Engineer: The target is a carboxypeptidase regulatory-like domain-containing protein from Thermodesulfobacteriota, possibly just one domain of it: MRNHLSVFLLTLVFLCCATHGAHAHKVNIFAYVEGGTVFTESYFPDGKPVSGGLIEVQDTKGNKLLEGKTDEKGLFSFPLPKNENLTIIINATMGHKNSFLLKESEM

The starting binder is a nanobody, numbered sequentially rather than by an antibody scheme: EVQLVESGGGQVETGGSLRLSCQASGSVDDIFIMAWFRQRPGKEREFVATIQLGTDRETYGSSVKGRFTISRDNAKSTVYLQMNSLKPEDTAVYYCYALEDDPRSWGQGTQVTVSS

This is the structural model for those sequences.
């Protein structure tokens, strides 16, 4: 009886955490180009910066072109590596992830 | 989906001023960035200014910093671009931009012409 009750309680807590956790995993990313440099800004939904988040930049074939970390203001910049569409991926702690497609027409 | 309508464009002499407005409508609750971009004749769209709607943090392109000011009203549905000390190289179609998680939205643009 105790072991079945403990398993039931752990299962119930896990289900509740899983549903609430789905909304907490989102981060926002914005990028633009100026003077041949790409500037990125990353924020949590409440507007707080993503400090120390991992940025990965991929070309249209999914090849990794570069990576870096956001600063205390959620900022990371890099020289434009190619004049083609770039996928800019932000990976914050605790599984918070998103991407921004920077289009060639925006370069 | 978000719809953006720009206004306030026109013709002005060098050294003059204009104020652009952008009204957002539709599904505006998820917008975290509003911005202005411009497209000069024969060029790609380029960044002008951004405002982060959660914090009111402003960022400016180097060519407009100190001359242009981005702002918004208290309702957060309208953003403005105050353009001072205008130069002929500021001649462009100015586009309002809004970013939510998916997808970003562009206005149709408003023409600004700065004459010598």

Where does it sit?

Analyst: Mostly on strands, covering target Asn28 to Glu34, Glu41, Tyr43 and Asn98 to Leu102, with nearby loops contributing Gly47 and Glu106. All three CDRs and some framework residues take part. None of these binders has been made or assayed, so the structures and outcomes are all computed.

Engineer: What happens with binder Gln52 to Asp and Arg104 to Glu together?

Analyst: Gln52, in CDR2, rests on target Tyr43. Arg104, in CDR3, lies against target Phe100, hydrogen-bonds to the Leu101 backbone and forms a salt bridge with Glu106. The pair is predicted to be severely damaging, leaving no reliable binding pose. Turning a salt bridge into like-charge repulsion is a plausible cause, but the swaps cannot be separated.

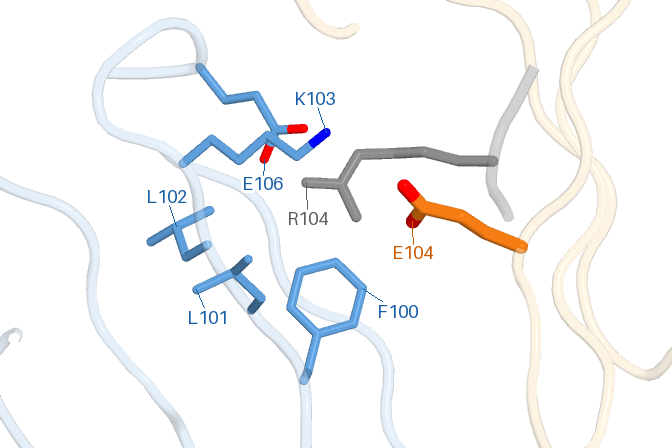
Binder Arg104 to Glu near target Phe100, Leu101 and Glu106, with the old side chain gray, the new one orange and target residues blue. Here and below, any dashes link polar atoms that lie close in one sampled model; the discussion ignores those that don't recur across predictions.

Engineer: How about Phe32 to Leu with Leu99 to Asp?

Analyst: Phe32, in CDR1, contacts target Asn28, Ile29 and Tyr43, while Leu99, in CDR3, nestles against target Phe30 and Phe100. Affinity is expected to fall sharply. Leu32 trades target Ile29 for Pro45, and Asp99 only grazes the surface. A charge probably suits that aromatic patch poorly, though the smaller residue at 32 may also matter.

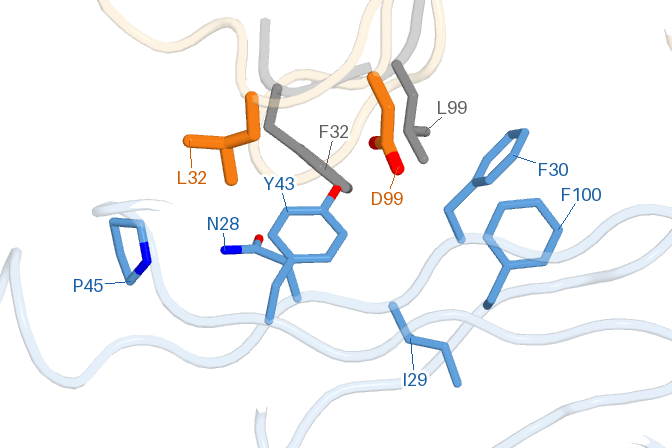
Binder Phe32 to Leu and Leu99 to Asp, with target Ile29, Phe30, Tyr43 and Phe100.

Engineer: And Leu99 to Val alone?

Analyst: That shortens the side chain touching target Phe30 and Phe100, and is expected to reduce affinity. Val99 keeps Phe30 but loses Phe100, which suggests that reach matters here as well as hydrophobicity.

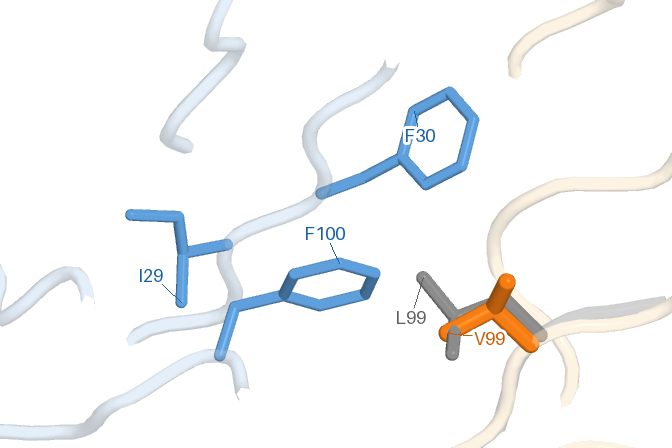
Binder Leu99 to Val beside target Phe30 and Phe100.

Engineer: What of Thr59 to Asn with Leu99 to Pro?

Analyst: Thr59, in CDR2, brushes target Tyr32 and Glu41, and Leu99 spans the two target phenylalanines. This design is predicted to be damaging. Asn59 gains a hydrogen bond to target Glu41, and binder Glu100 one to Tyr43. However, Pro99 misses target Phe100, binder Asp101 loses its salt bridge to Lys26, and binder Arg104 ends up near the like-charged Lys103. The lost packing echoes valine, though proline is not isolated here.

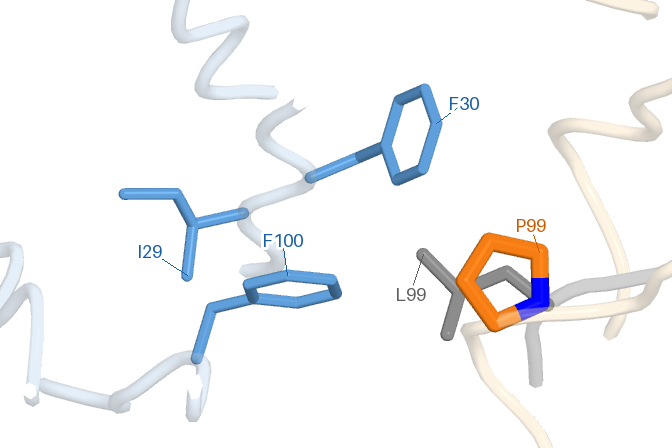
Binder Leu99 to Pro beside target Phe30 and Phe100.

Engineer: How does Ile33 to Phe fare?

Analyst: Ile33, in CDR1, sits on target Phe30. A large drop in affinity is predicted. Phe33 keeps that contact and adds target Tyr43, so the contacts don't explain the result. The rigid ring may be too bulky for the space.

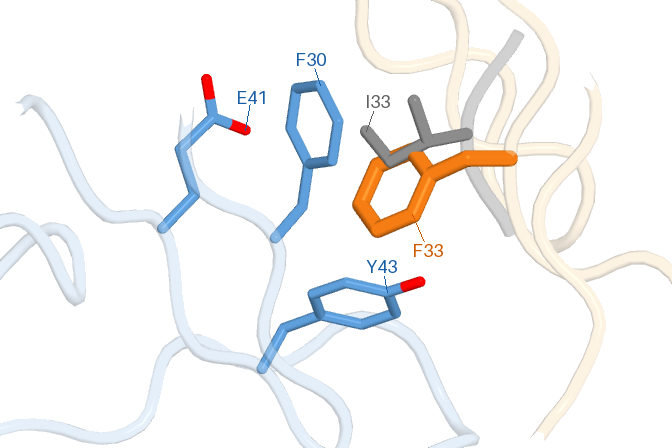
Binder Ile33 to Phe with target Phe30, Glu41 and Tyr43.

Engineer: And its neighbor, Phe32 to Trp?

Analyst: Phe32 lies against target Asn28, Ile29 and Tyr43. The swap is predicted to be advantageous, and this becomes the working design. Trp32 retains those partners and also reaches target Phe30, so its broader ring probably covers this strand surface more fully.

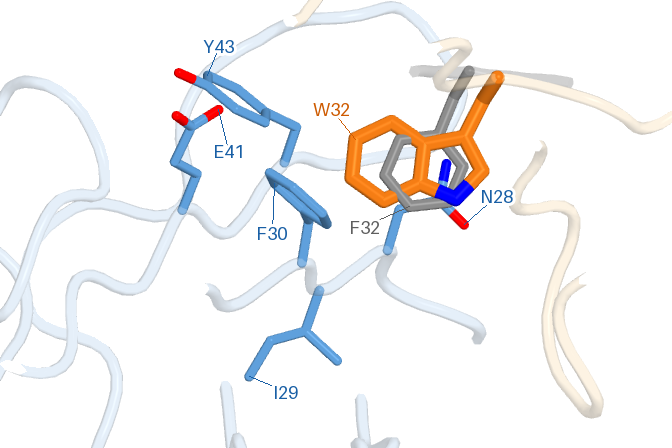
Binder Phe32 to Trp among target Asn28, Ile29, Phe30 and Tyr43.

Engineer: What does Arg57 to Tyr do?

Analyst: Arg57, in CDR2, leans on target Tyr43. Replacing it is expected to reduce affinity greatly. Tyr57 only skims target Glu41, Tyr43 and Leu75, although binder Thr59 gains a hydrogen bond to Glu41. A stiff ring seems unable to settle where the flexible, positive arginine does.

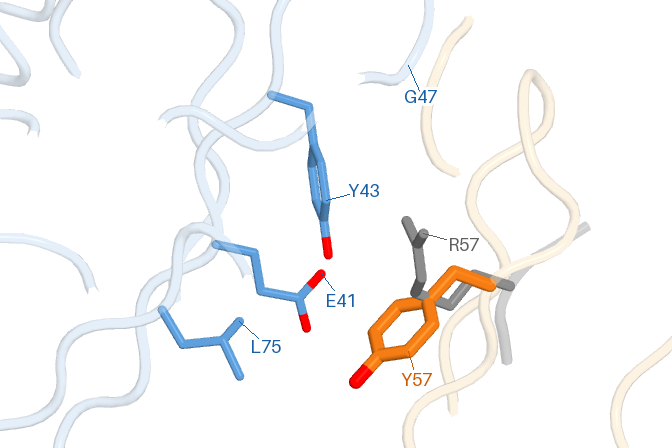
Binder Arg57 to Tyr near target Glu41, Tyr43 and Leu75.

Engineer: What about Thr55 to Asn?

Analyst: Thr55, in CDR2, touches target Gly47. The swap is predicted to be tolerated, with little net change, so the working design keeps threonine. Asn55 holds the contact and hydrogen-bonds to the Gly47 backbone, while binder Gln52 and Thr59 bond to target Glu41. These new bonds may merely replace bonds to water.

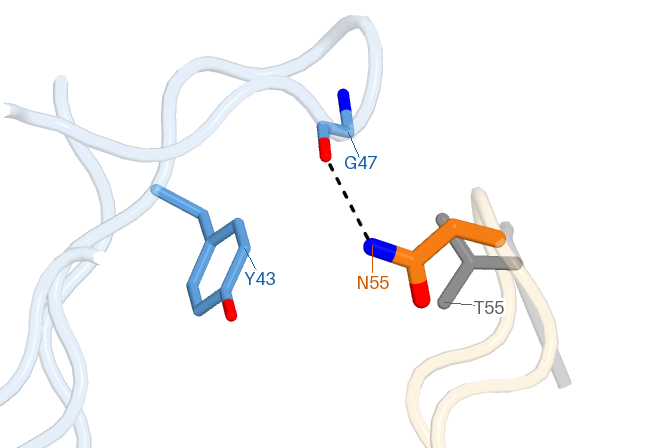
Binder Thr55 to Asn near target Tyr43 and Gly47.

Engineer: Suppose we combine Ile33 to Leu and Thr50 to Phe?

Analyst: Both Ile33 and CDR2's Thr50 contact target Phe30. The combination is expected to enhance affinity, and both swaps join Trp32 in the working design. Leu33 stays on Phe30, Phe50 covers it along with target Glu41, and binder framework Phe37 now meets it too. Closer enclosure of that ring is the likely benefit, but neither swap can take sole credit.

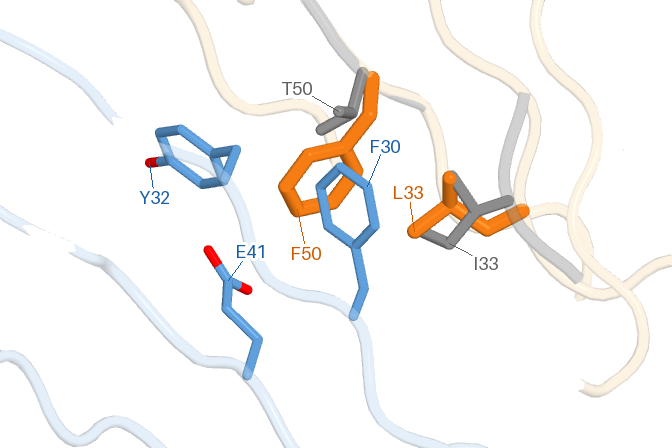
Binder Thr50 to Phe and Ile33 to Leu around target Phe30, Tyr32 and Glu41.

Engineer: In that setting, what does Trp32 to Phe do?

Analyst: Trp32 spans target Asn28, Ile29, Phe30 and Tyr43. Going back is predicted to be highly damaging. Phe32 holds only Asn28 and Tyr43, and binder Phe37 also comes off target Phe30. The larger ring appears to support the surrounding packing as well as its own.

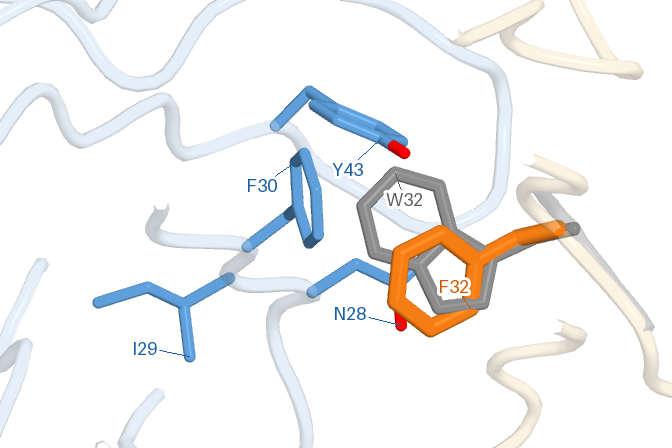
Binder Trp32 to Phe among target Asn28, Ile29, Phe30 and Tyr43.

Engineer: How about Gln52 to Asn, Gly54 to Ala and Thr55 to Ser?

Analyst: In this stretch of CDR2, Gln52 rests on target Tyr43, Gly54 has no lasting contact, and Thr55 now just grazes target Gly47. Predicted affinity is essentially unchanged, and the working design stands. Asn52 loosens on Tyr43, and all three new residues only brush the target around its Pro45 to Gly47 loop. This edge of the interface seems forgiving of modest changes.

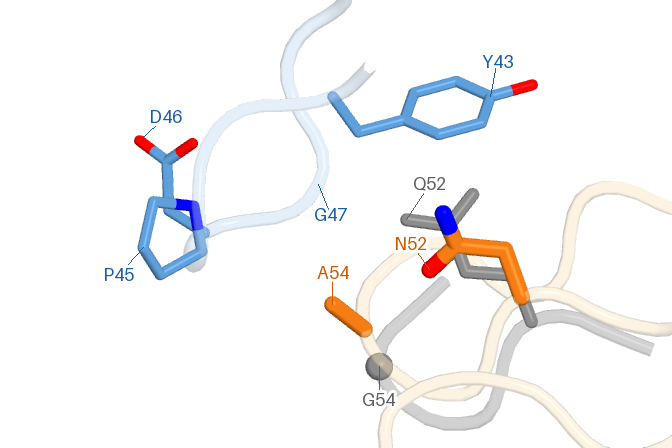
Binder Gln52 to Asn and Gly54 to Ala near target Tyr43, Pro45, Asp46 and Gly47.

Engineer: And Arg57 to Phe?

Analyst: In the current working design, Arg57 forms a salt bridge with target Glu41 and a hydrogen bond with Tyr43. The swap is expected to reduce affinity steeply. Phe57 makes only glancing contact with either, and binder Asp102 loses its hydrogen bond to the target Leu101 backbone. As with tyrosine, a ring seems a poor substitute for a long, charged hydrogen-bond donor.

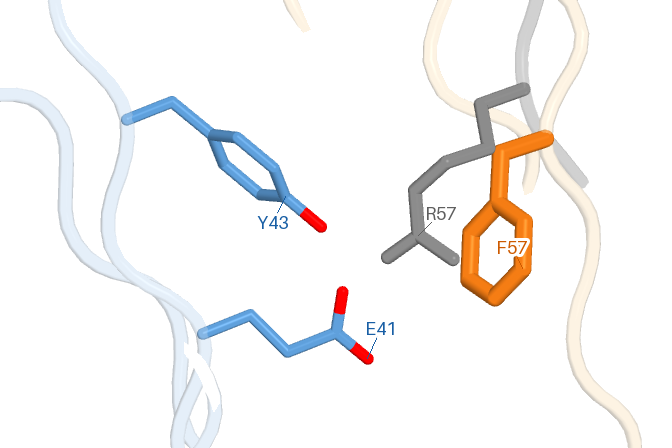
Binder Arg57 to Phe beside target Glu41 and Tyr43.

Engineer: What if Phe50 to Thr, Arg57 to Phe and Asp102 to Thr come together?

Analyst: Phe50 covers target Phe30 and Glu41, Arg57 bonds to Glu41 and Tyr43, and CDR3's Asp102 bonds to the target Leu101 backbone. The set is predicted to be very damaging. Thr50 keeps only Phe30, Phe57 lies on Tyr43 without the polar bonds, and Thr102 has no stable partner. Phe57 alone gives a large predicted loss, so it could account for this one.

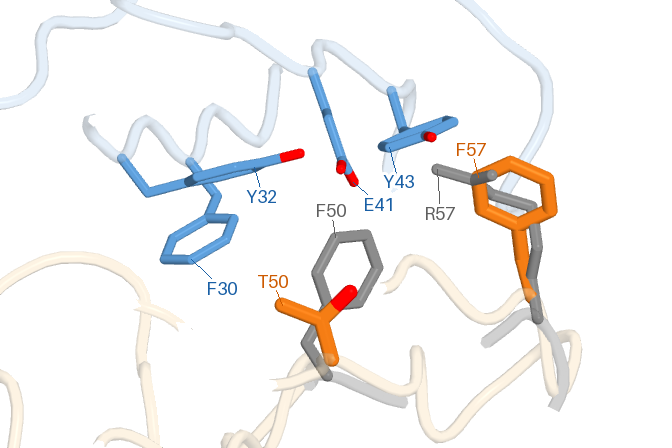
Binder Phe50 to Thr and Arg57 to Phe with target Phe30, Glu41 and Tyr43.

Engineer: And Phe50 to Thr with Gln52 to Asn and Gly54 to Ala?

Analyst: Phe50 contacts target Phe30 and Glu41, Gln52 contacts Tyr43, and Gly54 has no steady partner. These swaps are predicted to be tolerated, with no clear gain, so none is kept. Thr50 still touches Phe30, while Asn52 and Ala54 make only faint contact. Binder Arg57 loses its salt bridge and Asp102 its backbone bond, at no evident cost. Phe50 therefore looks dispensable here, and arginine's value at 57 probably goes beyond that salt bridge.

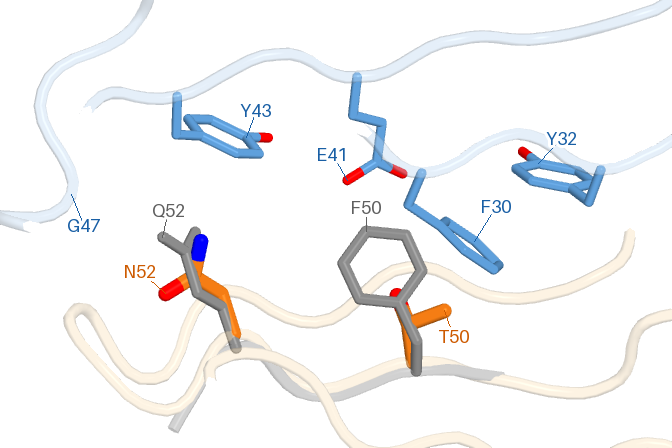
Binder Phe50 to Thr and Gln52 to Asn with target Phe30, Glu41 and Tyr43.

Engineer: What comes of Thr55 to Ser, Asp102 to Asn and Pro103 to Glu?

Analyst: Thr55 skims target Gly47, Asp102 bonds to the target Leu101 backbone, and CDR3's Pro103 has no regular contact. Together they are predicted to be advantageous, and all three enter the working design. Asn102 hydrogen-bonds to target Asn98 and the Ser99 backbone, while Ser55 and Glu103 have no steady partners. Binder Arg57 gains packing on target Tyr43, although binder Arg104 leaves Phe100 and nears Lys103. An amide both donates and accepts hydrogen bonds, which may suit this strand, but its share of the gain is not isolated.

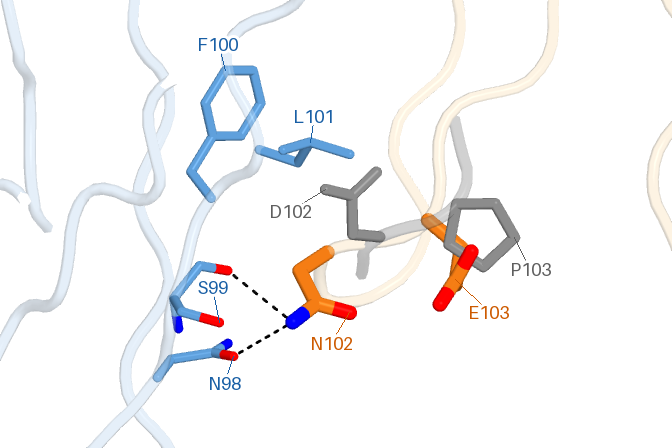
Binder Asp102 to Asn and Pro103 to Glu along target Asn98 to Leu101.

Engineer: What about Asn102 to Phe?

Analyst: Asn102 bonds to target Asn98 and the Ser99 backbone. The swap is expected to reduce affinity markedly. Phe102 rests on Asn98 without either bond, and binder Asp101 loses its own bond to Asn98. Binder Arg104 moves away from the like-charged target Lys103, but that apparently cannot make up for disrupting the polar network.

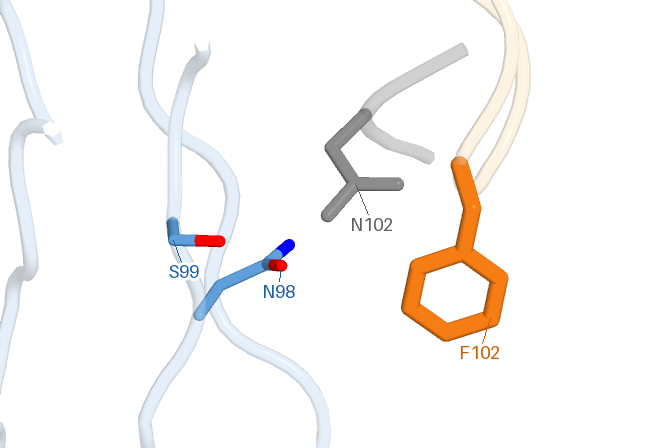
Binder Asn102 to Phe beside target Asn98 and Ser99.

Engineer: Which design comes out best overall?

Analyst: The one carrying Trp32, Leu33, Phe50, Ser55, Asn102 and Glu103: EVQLVESGGGQVETGGSLRLSCQASGSVDDIWLMAWFRQRPGKEREFVAFIQLGSDRETYGSSVKGRFTISRDNAKSTVYLQMNSLKPEDTAVYYCYALEDNERSWGQGTQVTVSS

Its interface is modelled with confidence, and it is expected to bind far better than the starting nanobody.

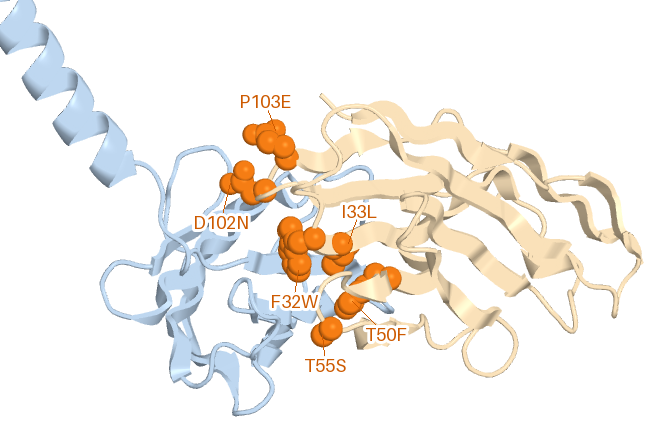
The whole final complex, with the target pale blue, the binder pale orange and side chains that differ from the start as orange spheres.

Engineer: So what does this target want from a binder?

Analyst: The predictions favor a hydrophobic cluster around target Phe30. That means a broad tryptophan at binder position 32, an aliphatic residue such as leucine at 33, and a leucine at 99 that also reaches target Phe100. Binder Phe37, Phe47, Phe50 and Tyr97 complete the cluster, though threonine can serve at 50.

Around it, they favor binder Arg57 facing target Glu41 and Tyr43, and a hydrogen-bonding residue such as Asn102 beside target Asn98 and Ser99. Binder Arg104 near target Glu106 also looks worth keeping, though it is only changed as part of a pair. Positions 52, 54 and 55 accept modest swaps.

The predictions argue against smaller rings at binder position 32, phenylalanine at 33 or 102, aromatics at 57, short or charged residues at 99, and acids at 52 and 104 together. Added contacts alone do not guarantee a predicted gain.